Sequential substitutions in a helical minibinder against an RNA polymerase sigma-70 subunit

The surface covered by the binder was formed mostly by helices of the target, with exposed aromatic side chains at its center and both acidic and basic residues around them. The target was the RNA polymerase subunit sigma-70 from Sphingobacteriaceae, possibly a single domain of it; sigma factors direct bacterial RNA polymerase to promoters. The structures and the binding outcomes below were all computed by modeling, and none was measured.

Target sequence: MEITDQILLNDLKNGKKTAYEQVFKKYYKPLALKAYMMLEDEMEAEDLVQNLFISMWQKSHYHSVNSSLKAYLFRAVHNQCLMALRTRKVTQQKMDEYTERINLEEDIEQSEQTGSENTINLALNELPAQRQKAFKLVYMENKKYQDAANEMGLSVNSIKTHLKLAVKMLQEKLITFR

Starting binder, 76 residues: DKKKGVELFFRTLRVIHKYEHSGEKDLNLKDYADEFASEIEEYEESMKDSDDPEIKEIIALLKKLLKRLQELAAAQ

Predicted complex (target, then binder):
Amino acid sequence: MEITDQILLNDLKNGKKTAYEQVFKKYYKPLALKAYMMLEDEMEAEDLVQNLFISMWQKSHYHSVNSSLKAYLFRAVHNQCLMALRTRKVTQQKMDEYTERINLEEDIEQSEQTGSENTINLALNELPAQRQKAFKLVYMENKKYQDAANEMGLSVNSIKTHLKLAVKMLQEKLITFR
Amino acid sequence: DKKKGVELFFRTLRVIHKYEHSGEKDLNLKDYADEFASEIEEYEESMKDSDDPEIKEIIALLKKLLKRLQELAAAQ
């Protein structure tokens, strides 16, 4: 798994543009889930992740990535979500004339790869086993509810319940890391 | 520039992903493919004077993706 990511990262660094499709297929849905958990808007979350891939292609900043493609992608999504939330707040709140309190970039810059990835994995490991498995099958392996239900020997309604509770627990745990 | 071609690429990957994995059966893939084909031709014409090998690579990727999308549309 980590070896596969190292190959993809090397392919990106060597200019193999077909690697972008492979990275997209692997990470689009989990990244969109991360963004959805922060933005609470599915369309905005998916658009944000698509724009991340466009930016990665245009700027090629992954040459500085030394440790983990996964952690880089999750950190990038996290940072972009924070920027979107700040912009949303300013627009909707009609803040004072003092909208120049700009510490947002400092908060974004402190999000290193290992912290964000470990936090998600720790939160997942705290879920009960069935919720953990349902979440992984549906959101990480992209299985439909019925297919996950069949694999786990559960009804579709049980899968939906496990997923609902898993997402709620993850949102509560991950909010404290904003 | 390269940005338009890259946008077309990921936009279309997202459409295919939704069709194949989320069960978005209401997607009219034929109409999307026809529009995408026209957009590829327009992009290729706008970049005809470019010697940038990355532009040629982007166009090749777009055409490969179009073929994939047309195959999906035919099966719809």

In the starting model, helices 1 and 3 of the binder made the contacts. Binder Phe10 sat deepest in the aromatic patch, against target Tyr20, Phe24, Phe53, Ile54 and Trp57. Val6, Glu7 and Phe9 lay nearby on Ile54 or Trp57, and Leu13 met Glu21 and Phe24. Binder Arg14 paired with target Glu46 and Asp47, and Lys18 with Glu46. From helix 3, Glu54, Glu57, Ile58 and Leu61 reached Lys17, Trp57 or both. Each design below was compared with the best design so far, the incumbent, which at first was this starting binder.

The first design carried R14K and H17F, both in helix 1, and was predicted to disfavor complex formation strongly; the incumbent stayed. Arg14 had hydrogen-bonded to target Tyr28 and Gln50 and formed salt bridges with Glu46 and Asp47. Lys14 kept only the one with Glu46. Phe17 rested on Phe24, Lys25, Tyr28 and Lys29, where His17 had touched only the last two. The lost polar contacts at position 14 may have outweighed that added packing.

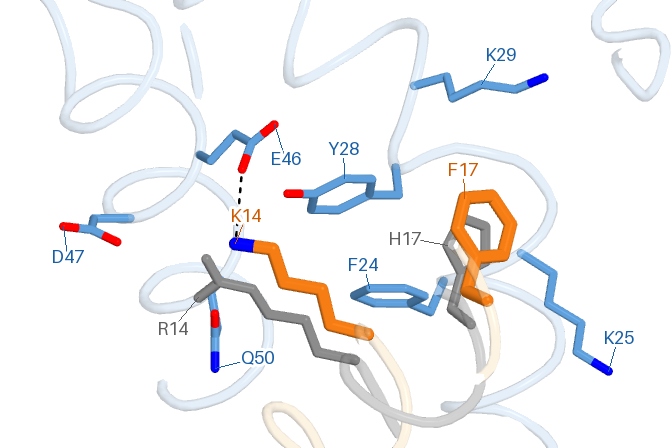
Close-up of R14K and H17F, with the old side chains gray, the new ones orange and target residues Phe24, Lys25, Tyr28, Lys29, Glu46, Asp47 and Gln50 blue. Dashes in these pictures mark polar contacts in a single prediction; the description keeps to bonds found in a majority of the models.

K3Q and L13A came next, a predicted regression from the incumbent, which was retained. Gln3 stayed against target Gln58, as Lys3 had. Ala13 still met Phe24 but no longer Glu21, which Phe9 now touched instead. The smaller side chain at position 13 probably buried less nonpolar surface, although the two substitutions were not separated.

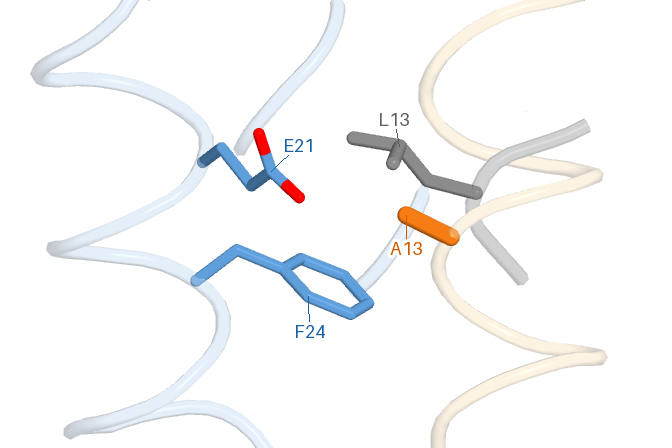
Close-up of L13A with target residues Glu21 and Phe24.

With F10I and H17Q, the overall complex was predicted to be much more loosely bound, and the incumbent was kept. The binder settled elsewhere on the target: Ile10 lay against Leu170, Gln171 and Leu174, while Gln17 hydrogen-bonded to Tyr139 and to the backbone of Leu163 and rested on Val167. Isoleucine lacks the aromatic ring that Phe10 had placed among the target's aromatic residues, which may be why the original site was lost.

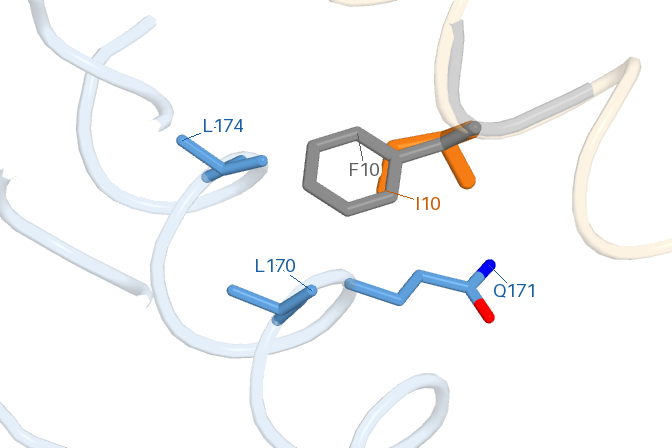
Close-up of F10I, the old binder laid onto the new pose, with target residues Leu170, Gln171 and Leu174.

The predicted effect of K3F and V6R on binding was unfavorable, and the incumbent did not change. Phe3 left Gln58 for Ile54. Arg6 touched Trp57 and Gln58 but gave up the contact that Val6 had made with Ile54. Farther away, the hydrogen bond from Arg14 to Tyr28 and the salt bridge from Glu54 to Lys17 disappeared. A charged side chain was probably a poor replacement for valine beside Ile54, but Phe3 may have contributed.

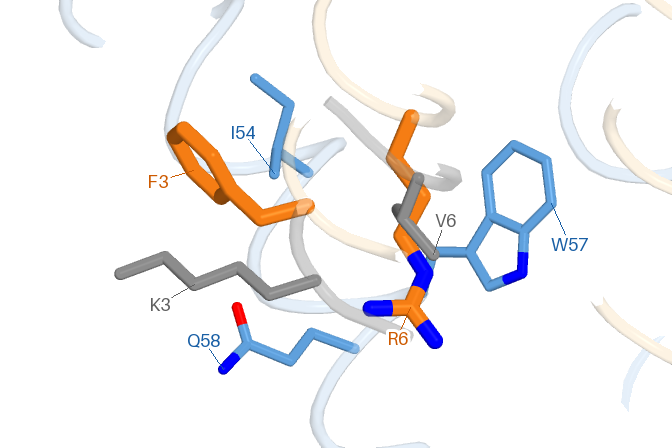
Close-up of K3F and V6R with target residues Ile54, Trp57 and Gln58.

F10M and R14S together were predicted to make binding much weaker, so the incumbent remained. The binder again moved, with Met10 against Leu170, Gln171 and Leu174 and Ser14 only grazing Gln171. Methionine is nonpolar but not aromatic, and serine carries no charge to pair with Glu46 and Asp47. Either loss could have displaced the binder.

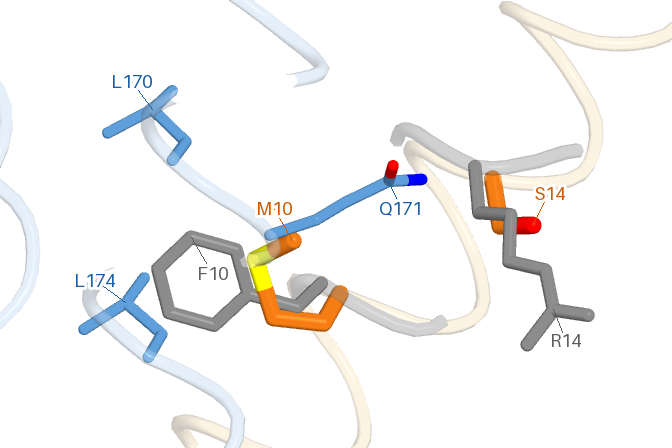
Close-up of F10M and R14S, the old binder laid onto the new pose, with target residues Leu170, Gln171 and Leu174.

The design with R11Q and E57Y was predicted to disfavor complex formation by a wide margin, and the incumbent stood. Arg11 had made only slight contact with Gln50, whereas Glu57, in helix 3, had lain against target Lys17. The model gave no dependable placement for the new side chains, so their contacts cannot be described. Tyrosine does remove a negative charge next to that lysine, a possible cost.

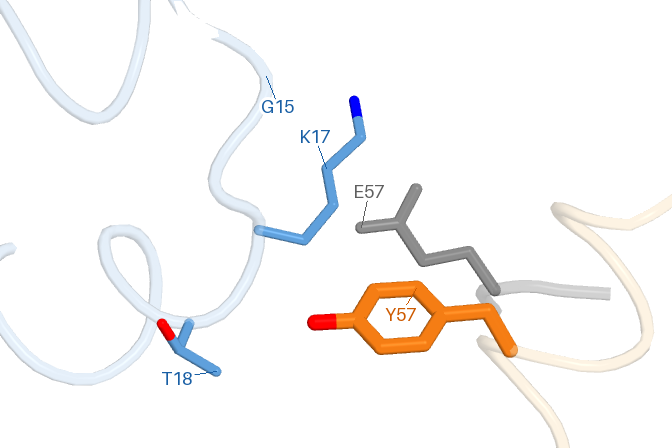
Close-up of E57Y with target residues Gly15, Lys17 and Thr18.

F10H and R14L followed, a large predicted regression from the incumbent, which was kept. Again the binder could not be placed reliably. Histidine is more polar than the phenylalanine it replaced in the aromatic patch, and leucine cannot form the salt bridges of Arg14 with Glu46 and Asp47. Both changes plausibly hurt, but their shares are unknown.

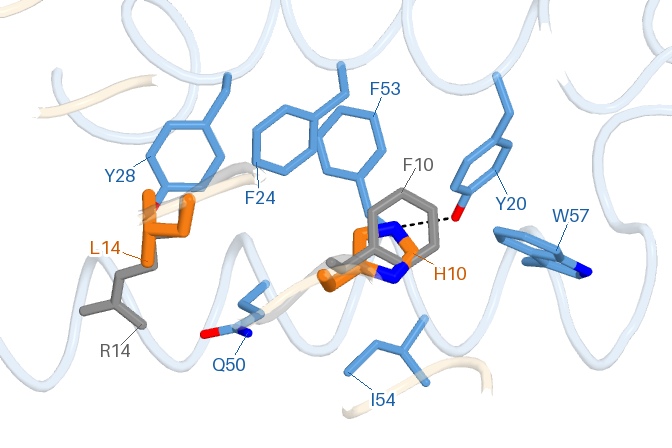
Close-up of F10H and R14L with target residues Tyr20, Phe24, Tyr28, Gln50, Phe53, Ile54 and Trp57.

With F9Y and H21E, the overall complex was predicted to be more tightly bound, and this design became the incumbent, carrying Tyr9 and Glu21 forward. Tyr9 stayed against target Trp57, as Phe9 had. His21 had brushed Asn142 and Lys144, while Glu21 held no steady contact. Arg14 no longer packed on Asp47, though it kept that salt bridge, and Glu54 lost its salt bridge with Lys17. These contacts do not explain the gain.

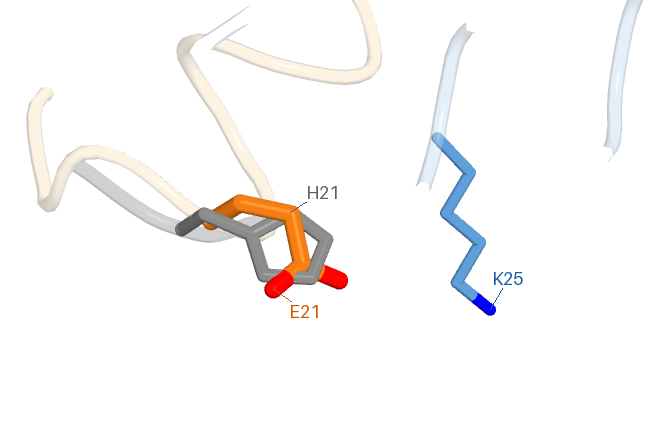
Close-up of H21E, the old binder laid onto the new pose, with target residue Lys25.

F10K and L13I, made on the new incumbent, had a strongly unfavorable predicted effect on binding and were not carried forward. No trustworthy pose resulted. Lysine would have placed a positive charge where Phe10 had met Tyr20, Phe24, Phe53, Ile54 and Trp57, a likely mismatch. The part played by Ile13, a nonpolar replacement for Leu13, remains unclear.

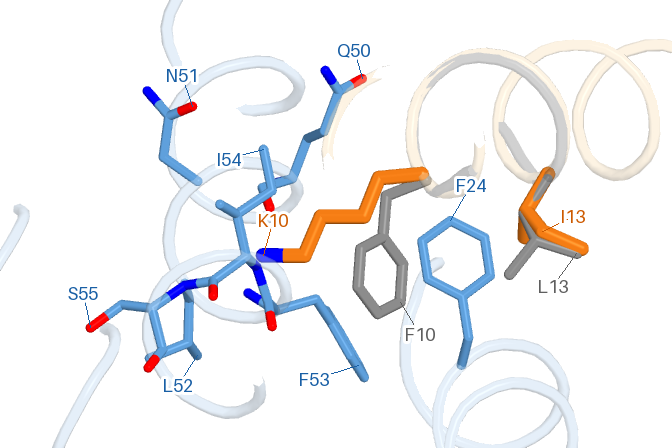
Close-up of F10K and L13I, the variant laid onto the earlier design's pose, with target residues Phe24, Gln50, Asn51, Leu52, Phe53, Ile54 and Ser55.

L13F and E21D were predicted to make binding much weaker, and the incumbent was unchanged. Phe13 met the same target residues as Leu13, Glu21 and Phe24. Asp21 gained a salt bridge with Lys29, packing on Lys144 and a backbone-to-backbone hydrogen bond with Tyr145, and Arg14 now also touched Phe24. By contacts alone this design looked richer, so the result is unexplained.

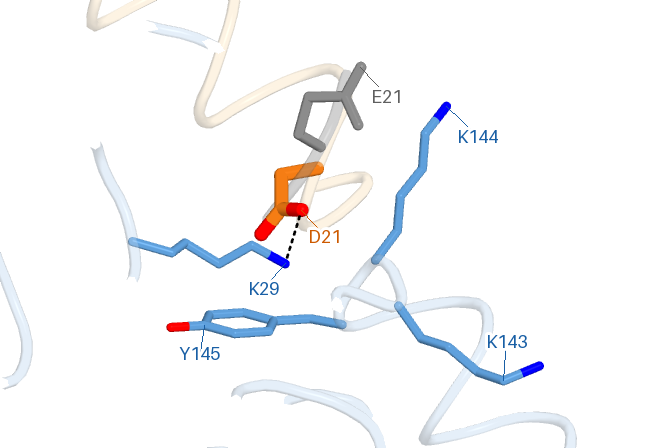
Close-up of E21D, the old binder laid onto the new pose, with target residues Lys29, Lys143, Lys144 and Tyr145.

The pair R14M and K18E was predicted to disfavor complex formation strongly, leaving the incumbent in place. Met14 lay against Phe24 and Tyr28 but had none of the hydrogen bonds or salt bridges of Arg14. Glu18 had no steady contact, where Lys18 had paired with Glu46. Glu54 regained its salt bridge with Lys17, and Leu61 packed on that lysine. Removing two positive charges beside Glu46 and Asp47 was probably costly.

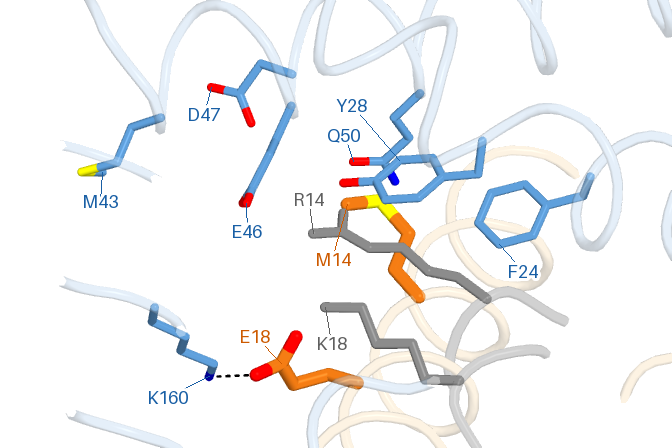
Close-up of R14M and K18E with target residues Phe24, Tyr28, Met43, Glu46, Asp47, Gln50 and Lys160.

F10R and R14E gave another design for comparison, predicted to be a large regression from the incumbent, which was retained. The model found no reliable arrangement. Arg10 would have put charge into the aromatic patch, and Glu14 would have set a negative side chain toward Glu46 and Asp47. Both are likely mismatches, and they were not tested apart.

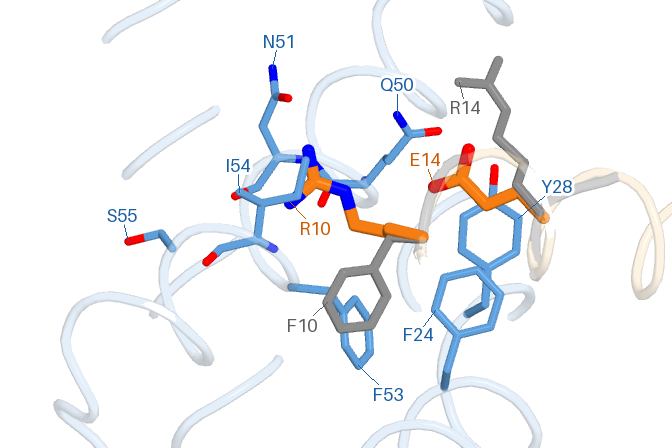
Close-up of F10R and R14E, the variant laid onto the earlier design's pose, with target residues Phe24, Tyr28, Gln50, Asn51, Phe53, Ile54 and Ser55.

With Y9A and E57Y, the overall complex was predicted to be much more loosely bound; the incumbent stayed. Tyr9 had packed on Trp57 and Glu57 on Lys17, but neither replacement could be placed with confidence. Alanine offers far less surface to a tryptophan, which may have mattered, as may the lost charge at position 57.

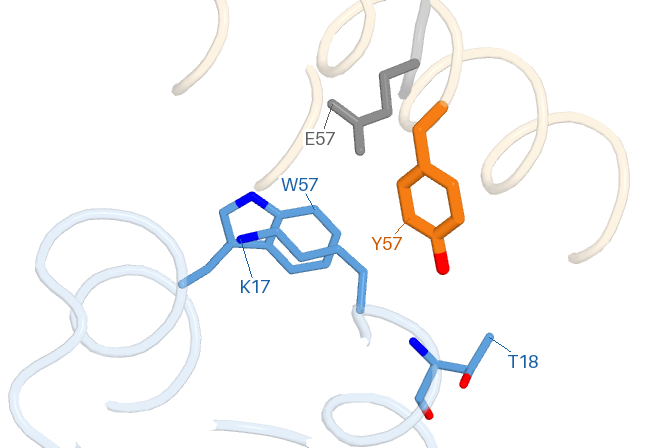
Close-up of E57Y with target residues Lys17, Thr18 and Trp57.

The predicted effect of R11Y and R14Y was strongly unfavorable, and neither was kept. Tyr11 merely grazed Gln50, as Arg11 had. Tyr14 rested on Tyr28, Glu46 and Gln50 and hydrogen-bonded to Glu46, and the backbone of Phe10 gained a hydrogen bond to Gln50. Tyrosine is uncharged, however, so the salt bridges with Glu46 and Asp47 were gone, a probable reason for the loss.

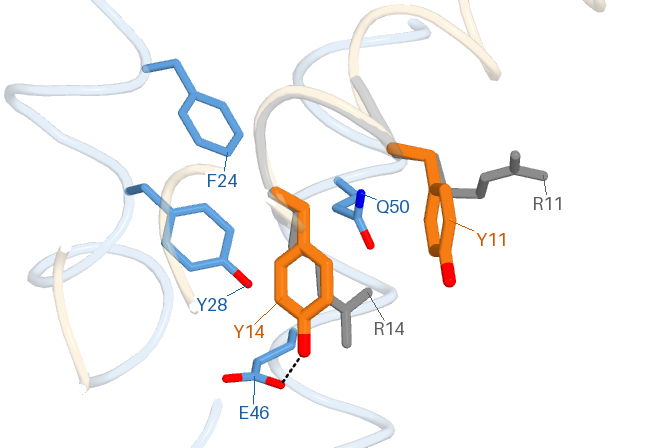
Close-up of R11Y and R14Y, the old binder laid onto the new pose, with target residues Phe24, Tyr28, Glu46 and Gln50.

K18F and E21G were predicted to make binding much weaker, and the incumbent held. Phe18 found no steady contact in place of the salt bridge between Lys18 and Glu46. Gly21 came only marginally near Lys29, Lys143, Lys144 and Tyr145, and Arg14 additionally touched Phe24. The missing charge pair at position 18 may have contributed, as may the change at 21.

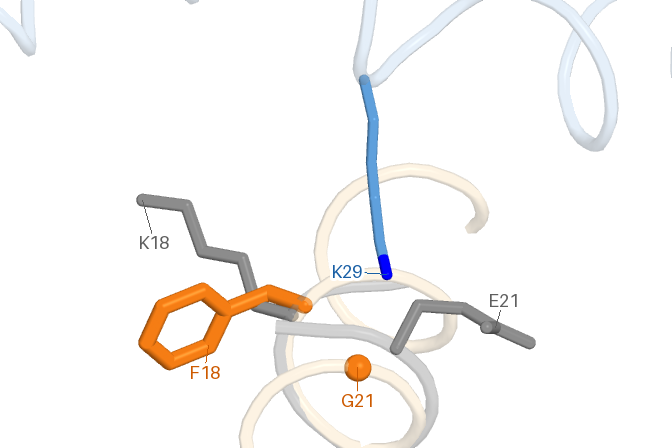
Close-up of K18F and E21G, the old binder laid onto the new pose, with target residue Lys29.

The design with H17Y and S22E was predicted to favor complex formation and became the incumbent, carrying Tyr17 and Glu22 forward with Tyr9 and Glu21. Tyr17 met Phe24 and Tyr28, as His17 had. Glu22 packed on Tyr145, and its backbone hydrogen-bonded to Lys160, although its side chain lay near the like-charged Glu46. Glu21 gained a backbone-to-backbone hydrogen bond with Tyr145, while Arg14 lost its hydrogen bond to Tyr28. The new contacts around Tyr145 may have helped.

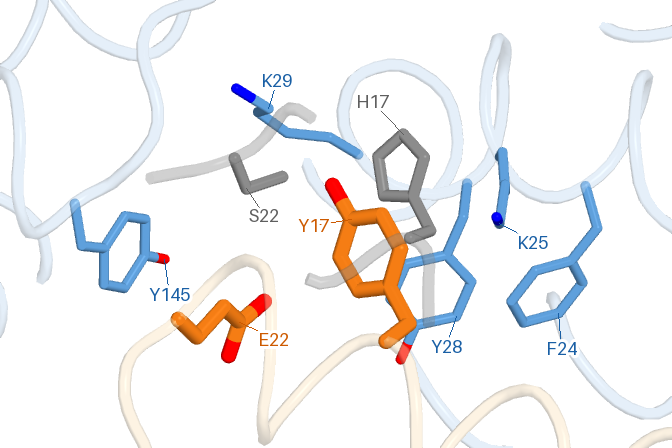
Close-up of H17Y and S22E with target residues Phe24, Lys25, Tyr28, Lys29 and Tyr145.

R11H and E54W, built on that incumbent, were a predicted regression from it and were not adopted. His11 still only skimmed Gln50. Trp54 packed on Trp57, replacing the hydrogen bond from Glu54. Arg14 lost its salt bridge with Glu46 and its hydrogen bond to Gln50, gaining a hydrogen bond to the backbone of Glu46 and packing on Gln50. The lost charge pairing may have outweighed the added aromatic contact.

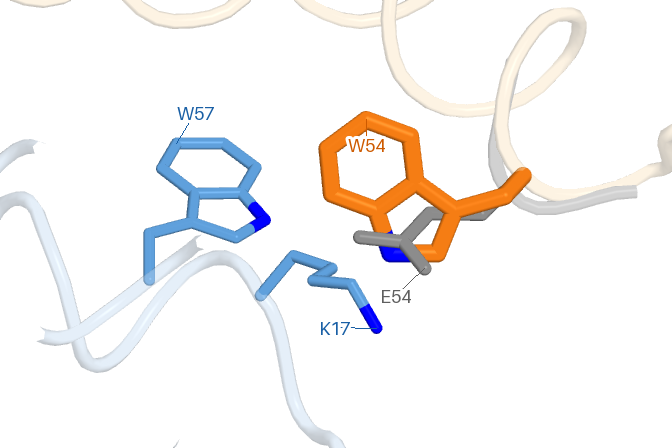
Close-up of E54W with target residues Lys17 and Trp57.

With Y17L and E24D, the overall complex was predicted to be much more loosely bound, and the incumbent was retained. Leu17 met Phe24 and Lys25 but not Tyr28. Asp24, in the loop after helix 1, made no steady contact, whereas Glu24 had formed a salt bridge with Lys160. Arg14 gained contacts with Phe24 and Tyr28, and Glu21 a salt bridge with Lys29. Aspartate has the same charge but is shorter, which may explain the lost pairing.

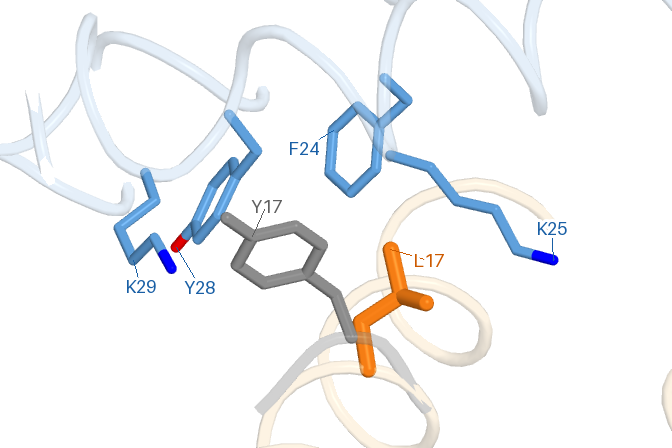
Close-up of Y17L with target residues Phe24, Lys25, Tyr28 and Lys29.

The best design overall was therefore the one carrying F9Y, H17Y, H21E and S22E, and its predicted binding was far stronger than that of the starting binder.

Final binder: DKKKGVELYFRTLRVIYKYEEEGEKDLNLKDYADEFASEIEEYEESMKDSDDPEIKEIIALLKKLLKRLQELAAAQ

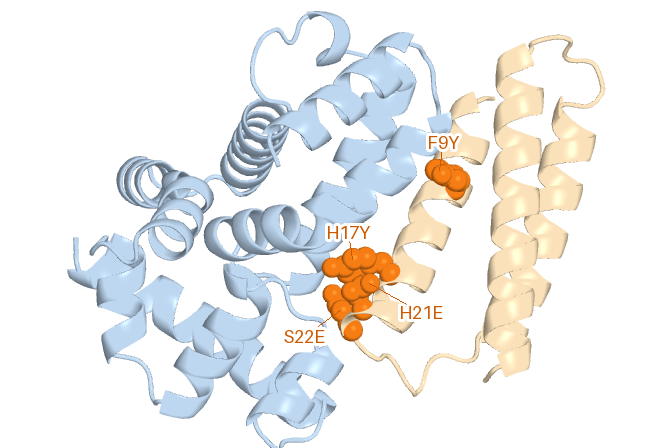
The whole final complex, with the target pale blue, the binder pale orange and the side chains that differ from the start shown as orange spheres.

For this target, the predictions favored a binder whose first helix carried most of the interface. Position 10 appeared to need phenylalanine among Tyr20, Phe24, Phe53, Ile54 and Trp57; designs with isoleucine, methionine, histidine, lysine or arginine there all fared much worse, though always alongside a second substitution. Position 14 favored arginine facing Glu46 and Asp47, since none of its six replacements was retained, lysine included. The predictions also favored leucine at 13, a positive charge at 18 and an aromatic residue at 9 against Trp57. Tyrosine at 17 and glutamate at 21 and 22 were kept, but only as parts of pairs, so their separate worth is unknown. Glutamate at 24, facing Lys160, and at 54 and 57, near Trp57 and Lys17, was also best left in place. The features to avoid were charge in the aromatic patch, loss of positive charge opposite Glu46 and Asp47, and the assumption that more contacts meant stronger predicted binding.